Engineer: The target is a bacterial 6,7-dimethyl-8-ribityllumazine synthase, an enzyme of riboflavin biosynthesis. The site spans an acidic helix face, the loop after it and a stretch near the N-terminus.

Target sequence: MKNTQSDIGKSDKVSPNWKIGIVHSSFYKEDVLKMVESAQEFLVESGINPDNISVYAVAGCFEIPLIGSALADKGQANALMGLGIVVQGETQHAQEIAKQSARGMMNIQVKYKIPFANEVLHVDSLEDAQVRLDAKGREAAMAVLSSLLLLEDVGMK

Starting minibinder, 92 residues: MNKKEFKKYMKGNIEKQRANAKRPGDLLKWKLRYKAILKLKREYKEFKKENGDIDKEMEEIEKQLDELEKIIKKKYEKEKKIDAKENKHHHH

Predicted starting complex, target first:
């Protein structure tokens, strides 16, 4: 299978039945929801059934690993993504939030062996995030599908 | 992507989108389904432009894309009208 980033969603092995959980921060919610919609668009155009995409709004980025781990533990997700924005200087403890959220998502990914794409954007200004929302949402969805396809190749049965 | 691979991709994804479109849905789900079928149609047009030579199987794919877009578009437009009426009743 030949894979560029743009070709990931074109695999005939993408299953419409994969359950994808999107867990997103409520900070800068209007902007974060644009990332969410972009991710949903890519998933559905790649063949995912929109009935199998679940979206969870959480208070902040620290709650992304919490809800993600609950979904993984109950077997309610084949893959997850964490979406958010932290703005240096506007968000208290921005560096710590971004770092610990990323660590939490990585630990869950390894513990449960499911993809947990991280697009918690740590930026110097909200405008820097705003120009990237569509692309970053699409990239989160591509990362999820790429990992699901590879997991099938490595551990298929 | 060569012609064989493209046909396999298109047929497989059309089957998935057709199955998705048999499900009920709210405005968001129909918007997502509509954007997905429009993306497939753009991919078909780009491939046709680059490869020029269209056989009967490619013509059938085009027919299925057009038919499916019509079905999905009608449902999406219906949901947009429902949403517009609800928003008029719930505006502050």
């Amino acid at each position: 299978m030949k894979n560029t980033q743009s070709d990931i969603g074109k695999s005939d092995k993408v299953s419409p039945n994969w359950k994808i959980g999107i867990v997103h921060s409520s900070f800068y919610k209007e902007d974060v929801l644009k990332m969410v919609e972009s991710a949903q668009e890519f998933l559905v155009e790649s063949g995912i059934n929109p009935d199998n995409i679940s979206v969870y709004a959480v208070a902040g980025c620290f709650e992304i690993p919490l809800i993600g781990s609950a979904l993984a533990d109950k077997g309610q997700a084949n893959a997850l993504m964490g979406l958010g924005i932290v703005v240096q200087g506007e968000t208290q403890h921005a560096q710590e939030i971004a770092k610990q959220s990323a660590r939490g998502m990585m630990n869950i990914q390894v513990k449960y062996k499911i993809p947990f794409a991280n697009e918690v954007l740590h930026v110097d200004s909200l405008e820097d995030a705003q120009v990237r929302l569509d692309a970053k949402g699409r990239e989160a969805a591509m990362a999820v599908l790429s990992s699901l396809l590879l997991l099938e190749d490595v551990g298929m049965k | 992507m060569n012609k064989k691979e493209f046909k396999k991709y298109m047929k497989g994804n059309i089957e998935k989108q057709r199955a998705n479109a048999k499900r009920p849905g709210d405005l968001l789900k129909w918007k997502l389904r509509y954007k997905a079928i429009l993306k497939l149609k753009r991919e078909y047009k780009e491939f046709k432009k680059e490869n020029g030579d269209i056989d009967k199987e490619m013509e059938e794919i085009e027919k299925q894309l057009d038919e499916l877009e019509k079905i999905i578009k009608k449902k999406y437009e219906k949901e947009k009208k429902i949403d517009a009426k609800e928003n008029k009743h719930h505006h502050h």

How do they meet?

Analyst: All structures and outcomes here are computed predictions, so real binding may differ. The binder's first helix runs past target D12, P16 and the loop around P50. Its second helix lays L32 against target Q40, E41 and V44, while nearby lysines pair with target E37, E41 and D51.

Engineer: The starting design is our reference. What happens with R23->A/A36->V?

Analyst: Binder R23, in the loop between those helices, forms a salt bridge with target D51, and A36, in the second helix, rests against target V44 and E45. Predicted affinity decreases sharply. No reliable bound arrangement emerges, so I can only suggest a lost charge pair or crowding by the branched valine.

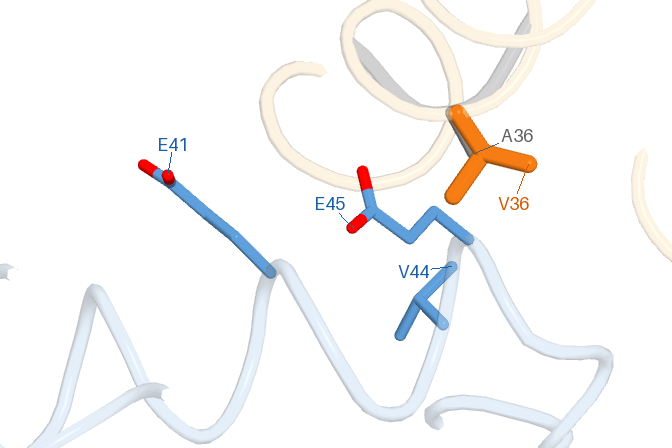
A36->V laid onto the earlier pose near target E41, V44 and E45, with the old side chain gray, the new one orange and target residues blue. Throughout, dashed lines are the polar contacts of just the one model drawn; some don't hold up in repeat predictions, and the text doesn't count them.

Engineer: How about K8->N/Y9->E/K29->R?

Analyst: In the first helix, K8 pairs with target D12 and Y9 touches target K10. In the second, K29 meets target P50 and pairs with D51. There is a large decrease in predicted affinity, and the binder's placement becomes uncertain. Making the first helix more negative may suit this acidic site poorly.

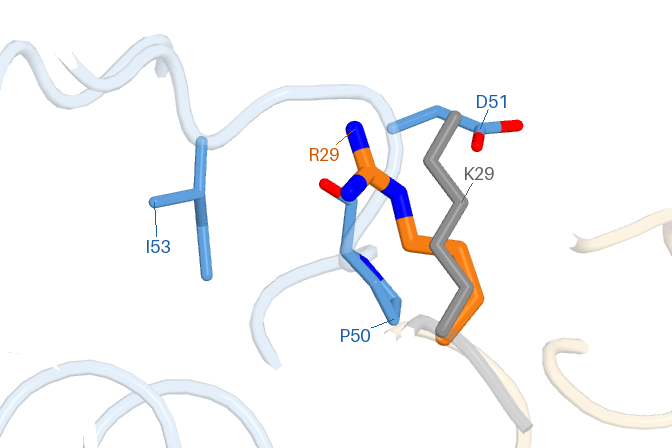
K29->R beside target P50, D51 and I53.

Engineer: And N20->Y/P24->L/K29->Q?

Analyst: N20, in the first helix, hydrogen-bonds to the backbone of target I48 and lies against N49 and P50. Binder loop residue P24 grazes target D51, the partner of binder K29. Predicted affinity decreases steeply, with no dependable pose to inspect. Lost polar contacts or a loop loosened without its proline could be responsible.

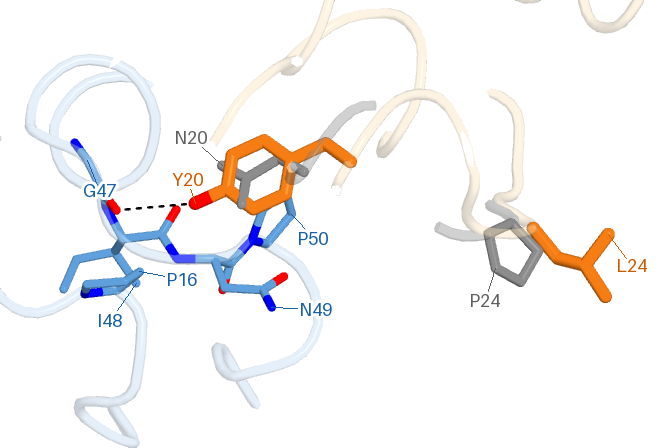
N20->Y/P24->L with target P16 and G47 through P50.

Engineer: What does Q17->V/N20->E do?

Analyst: Both first-helix amides hydrogen-bond to target backbone, Q17 at V44 and N20 at I48. This step greatly decreases predicted affinity and leaves the pose unresolved. Neither valine nor charged glutamate has a side-chain hydrogen-bond donor, which may matter.

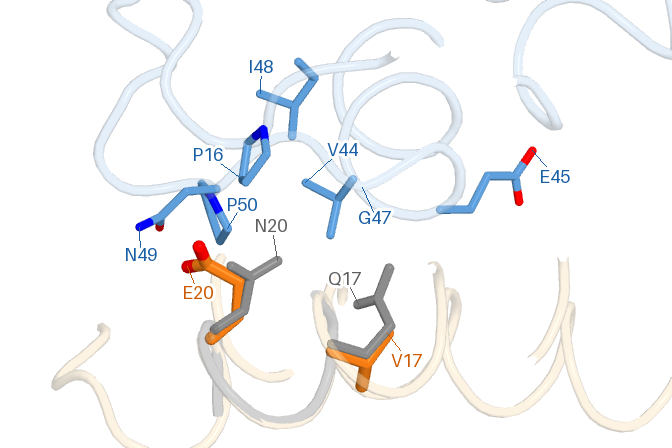
Q17->V/N20->E laid onto the earlier pose near target V44, I48, N49 and P50.

Engineer: Next is A19->E/K35->I/K39->R.

Analyst: A19, in the first helix, has no stable target contact. In the second, K35 forms a salt bridge with target E41 and K39 leans on target E45. Predicted affinity increases, making this the reference.

In a shifted pose, I35 covers target E41, V44 and E45, while R39 reaches target S11, E45 and G47 and hydrogen-bonds to the V44 backbone. Binder E19 stays unengaged. Binder K8 and Y9 lose their contacts, M1 moves from target K10 to D12, and binder K16 and N20 gain hydrogen bonds to target N17 and N49, respectively. Nonpolar packing and arginine's hydrogen-bonding reach plausibly help, though their shares cannot be separated.

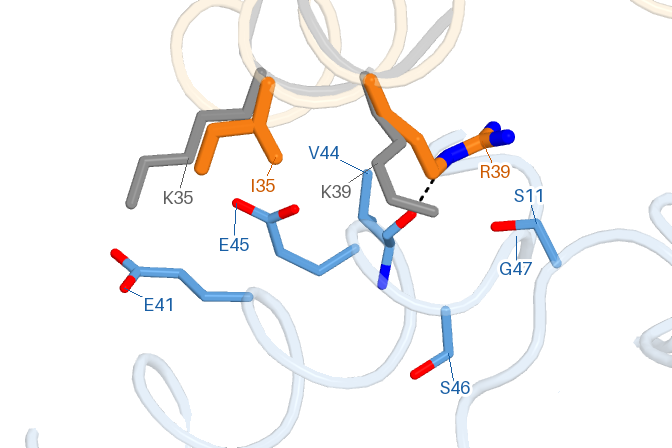
K35->I/K39->R near target S11, E41, V44 and E45, with the old binder laid onto the new pose.

Engineer: From there, what about L28->E/A36->V?

Analyst: Both are in the second helix, L28 against target E37 and A36 now against target P50. Predicted affinity decreases markedly. E28 puts a negative charge beside target E37, suggesting repulsion. V36 touches target V44 and P50, while binder K16 leaves target P16 and binder I35 leaves target E45.

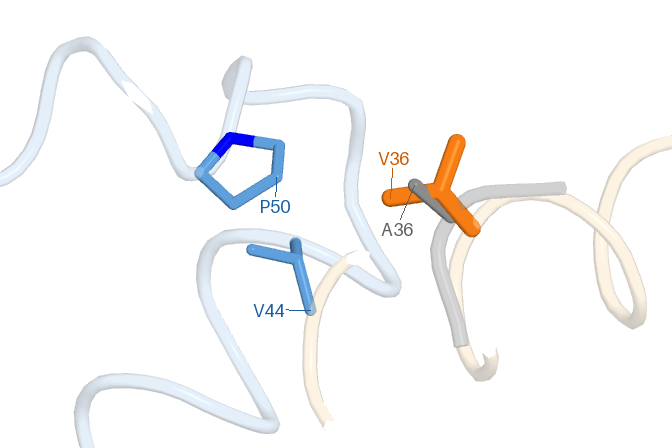
A36->V with target V44 and P50.

Engineer: And M1->I/N20->Y/A36->V?

Analyst: The terminal M1 touches target D12, N20 hydrogen-bonds to target N49 and D51, and A36 meets target P50. The result is a large decrease in predicted affinity. I1 disengages, Y20 keeps target D51 but loses N49, and V36 stays on target P50. Binder K16 and K29 also lose hydrogen bonds, so added bulk may disturb the fit along the target loop.

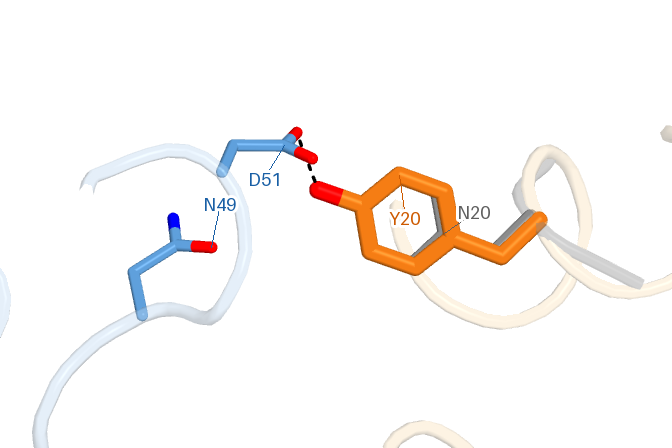
N20->Y near target N49 and D51, with the old binder laid onto the new pose.

Engineer: What follows from K16->L/N20->L/R39->K?

Analyst: K16, in the first helix, contacts target P16 and N17. N20 bonds to target N49 and D51, and R39 to the target's V44 backbone. Predicted affinity decreases heavily. The binder sits differently, with L16 on target L33 and V55, L20 grazing target E37, and K39 at target D51 and S54. Removing those hydrogen bonds together probably costs it its alignment.

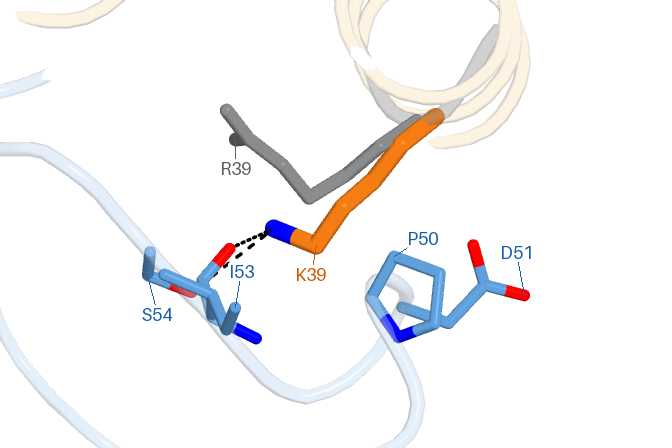
R39->K near target P50, D51, I53 and S54, with the old binder laid onto the new pose.

Engineer: How does Q17->L/L28->M/K29->R fare?

Analyst: Q17 now only brushes target P50, L28 touches target E37, and K29 hydrogen-bonds to the target's P50 backbone. This step increases predicted affinity and becomes the reference. L17 settles against target P50, and M28 spans target E37 and Q40. R29 bonds to the backbones of target P50 and I53 and touches D51, although binder N20 loses its bond to D51. Better coverage of the proline and the longer side chains' reach may both contribute.

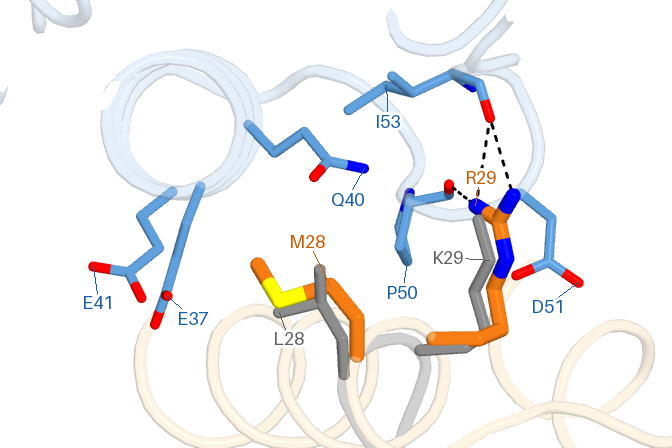
L28->M/K29->R with target E37, Q40, P50, D51 and I53.

Engineer: Now consider K16->R/R33->I/R42->N.

Analyst: K16 meets target P16 and N17. In the second helix, R33 lies on target P50 and pairs with D51, while R42 pairs with target E45. Predicted affinity decreases substantially. R16 keeps only target P16, I33 scarcely reaches target P50, and N42 has no lasting contact. Binder R29 also loses part of its hold. The missing salt bridges are a likely cause.

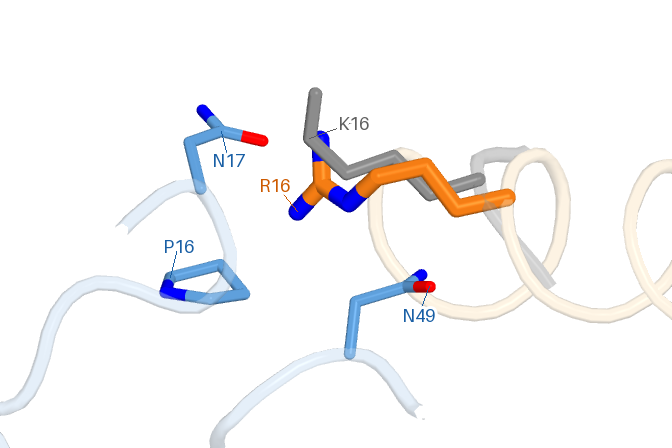
K16->R beside target P16, N17 and N49.

Engineer: What about L17->W/R39->N?

Analyst: L17 rests on target P50, and R39 bonds to the target's V44 backbone while touching E45 and G47. A steep decrease in predicted affinity follows. W17 covers target N49 and P50, but N39 bonds to the target's E45 backbone instead, and binder R42 loses its salt bridge. Asparagine may be too short to stand in for arginine, or tryptophan too bulky.

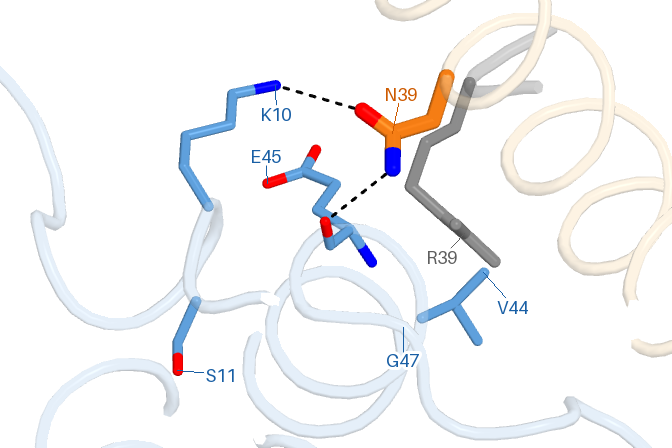
R39->N with target S11, V44, E45 and G47.

Engineer: And M1->N/R29->Q?

Analyst: M1 touches target D12, and R29 holds the target backbone at P50 and I53. Predicted affinity decreases greatly. N1 makes no stable contact, and Q29 bonds to target P50 and D51 but misses I53. Binder K31 also loses its salt bridge to target E37. Removing the positive charge near target D51 could contribute.

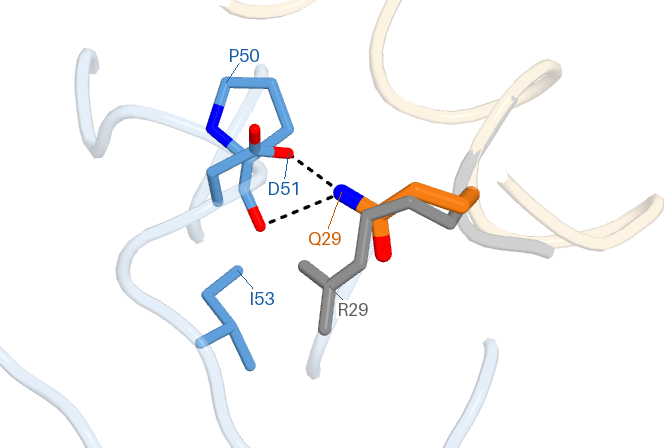
R29->Q beside target P50, D51 and I53.

Engineer: What happens with M1->K/N20->Y/R29->Y?

Analyst: The old residues contact target D12, target N49 and D51, and target P50, D51 and I53, respectively. Here predicted affinity decreases sharply. Y20 hydrogen-bonds to target N49 and D51, yet K1 and Y29 have no steady partners, and binder K31 and R42 lose their salt bridges. The gain at position 20 apparently cannot offset those losses.

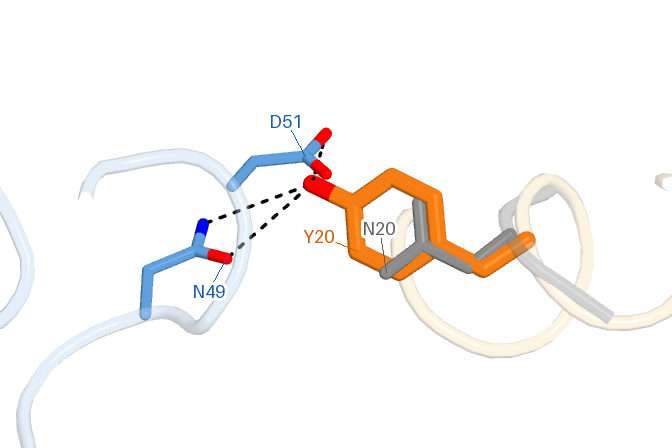
N20->Y near target N49 and D51, with the old binder laid onto the new pose.

Engineer: How about R23->K/R29->K?

Analyst: R23 only skims target D51 in this pose, while R29 touches it and bonds to target P50 and I53. Predicted affinity is essentially unchanged, so the reference stays. K23 remains marginal, and K29 keeps the backbone bonds without lying against target D51. Either long, positive donor seems adequate at position 29.

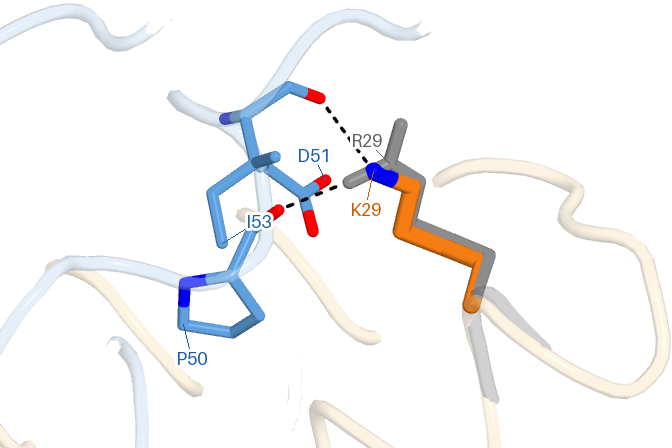
R29->K beside target P50, D51 and I53.

Engineer: And N13->G/R29->M/R39->H?

Analyst: N13, in the first helix, brushes target P16, and both arginines bond to target backbone. Predicted affinity shows a large decrease. G13 loses contact, M29 merely grazes target P50 and D51, and H39 bonds to the backbone of target E45 instead of V44. Methionine's lack of a donor, histidine's shorter reach and glycine's tendency to weaken helices could all matter.

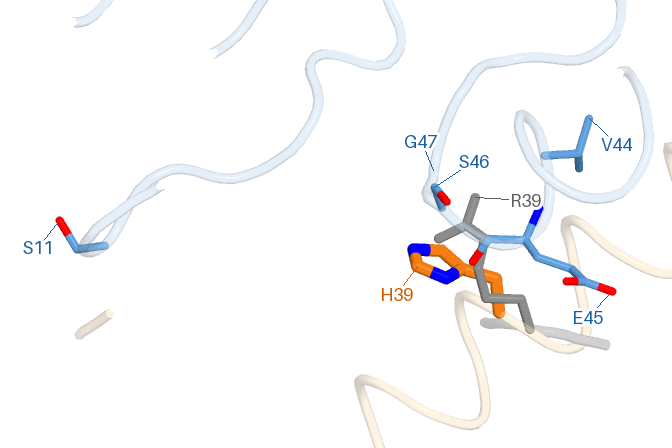
R39->H with target S11, V44, E45 and G47.

Engineer: What does G12->K/K16->I do?

Analyst: G12, in the first helix, has no stable contact, while K16 touches target P16 and hydrogen-bonds to N17. Predicted affinity increases, and both substitutions enter the reference. I16 nestles against target P16 and N49, K12 lightly touches target P16, and binder R39 loses target G47. Nonpolar packing may outweigh the lost hydrogen bond, though K12 could also help by stabilizing the helix. The earlier leucine at 16 comes with changes at 20 and 39, so it is no clean comparison.

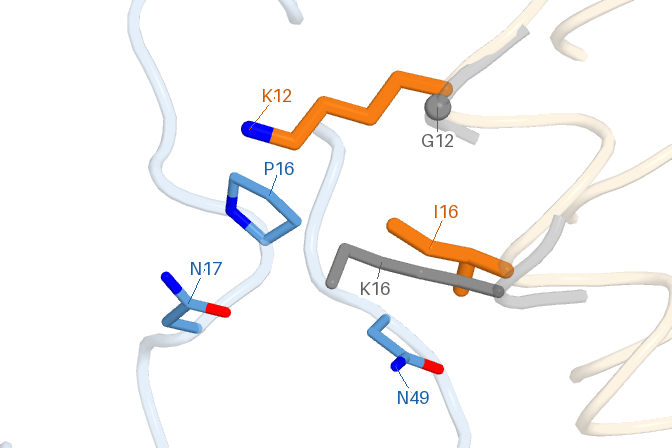
G12->K/K16->I with target P16, N17 and N49.

Engineer: Which design is best overall?

Analyst: That one, with predicted affinity far above the start and a confidently modelled interface. It carries G12->K/K16->I/Q17->L/A19->E/L28->M/K29->R/K35->I/K39->R.

Final sequence: MNKKEFKKYMKKNIEILRENAKRPGDLMRWKLRYIAILRLKREYKEFKKENGDIDKEMEEIEKQLDELEKIIKKKYEKEKKIDAKENKHHHH

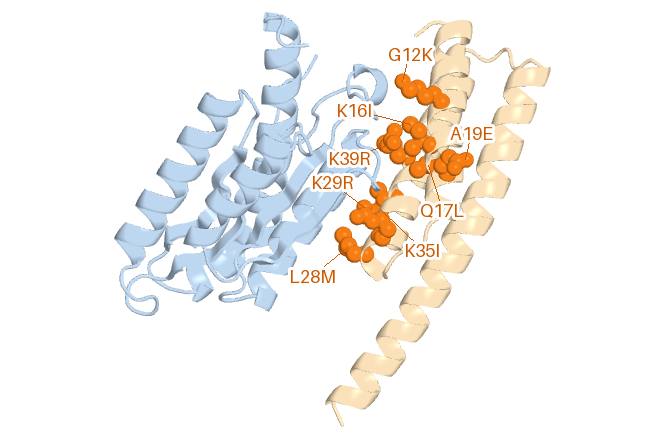
The whole final complex, with the target pale blue, the binder pale orange and side chains that differ from the start as orange spheres.

Engineer: What does this target want from a binder?

Analyst: The predictions favor nonpolar packing bordered by positive side chains. Binder I16 covers target P16, binder L17 and a small A36 meet target P50, and binder M28, L32 and I35 line the target helix from E37 to E45. Around them, the favored hydrogen-bond donors are asparagine at 20 for target N49, arginine or lysine at 29 for the target's P50 and I53 backbone, and arginine at 39 for its V44 backbone. Binder R23 and R33 pair with target D51, and binder K31 and R42 with target E41 and E45.

The predictions argue against an acid at 28, valine at 36, neutral residues at 29, shorter ones at 39, and replacing binder M1, N20, R33 or R42. Because every step combines substitutions, each of these single-position preferences remains an inference.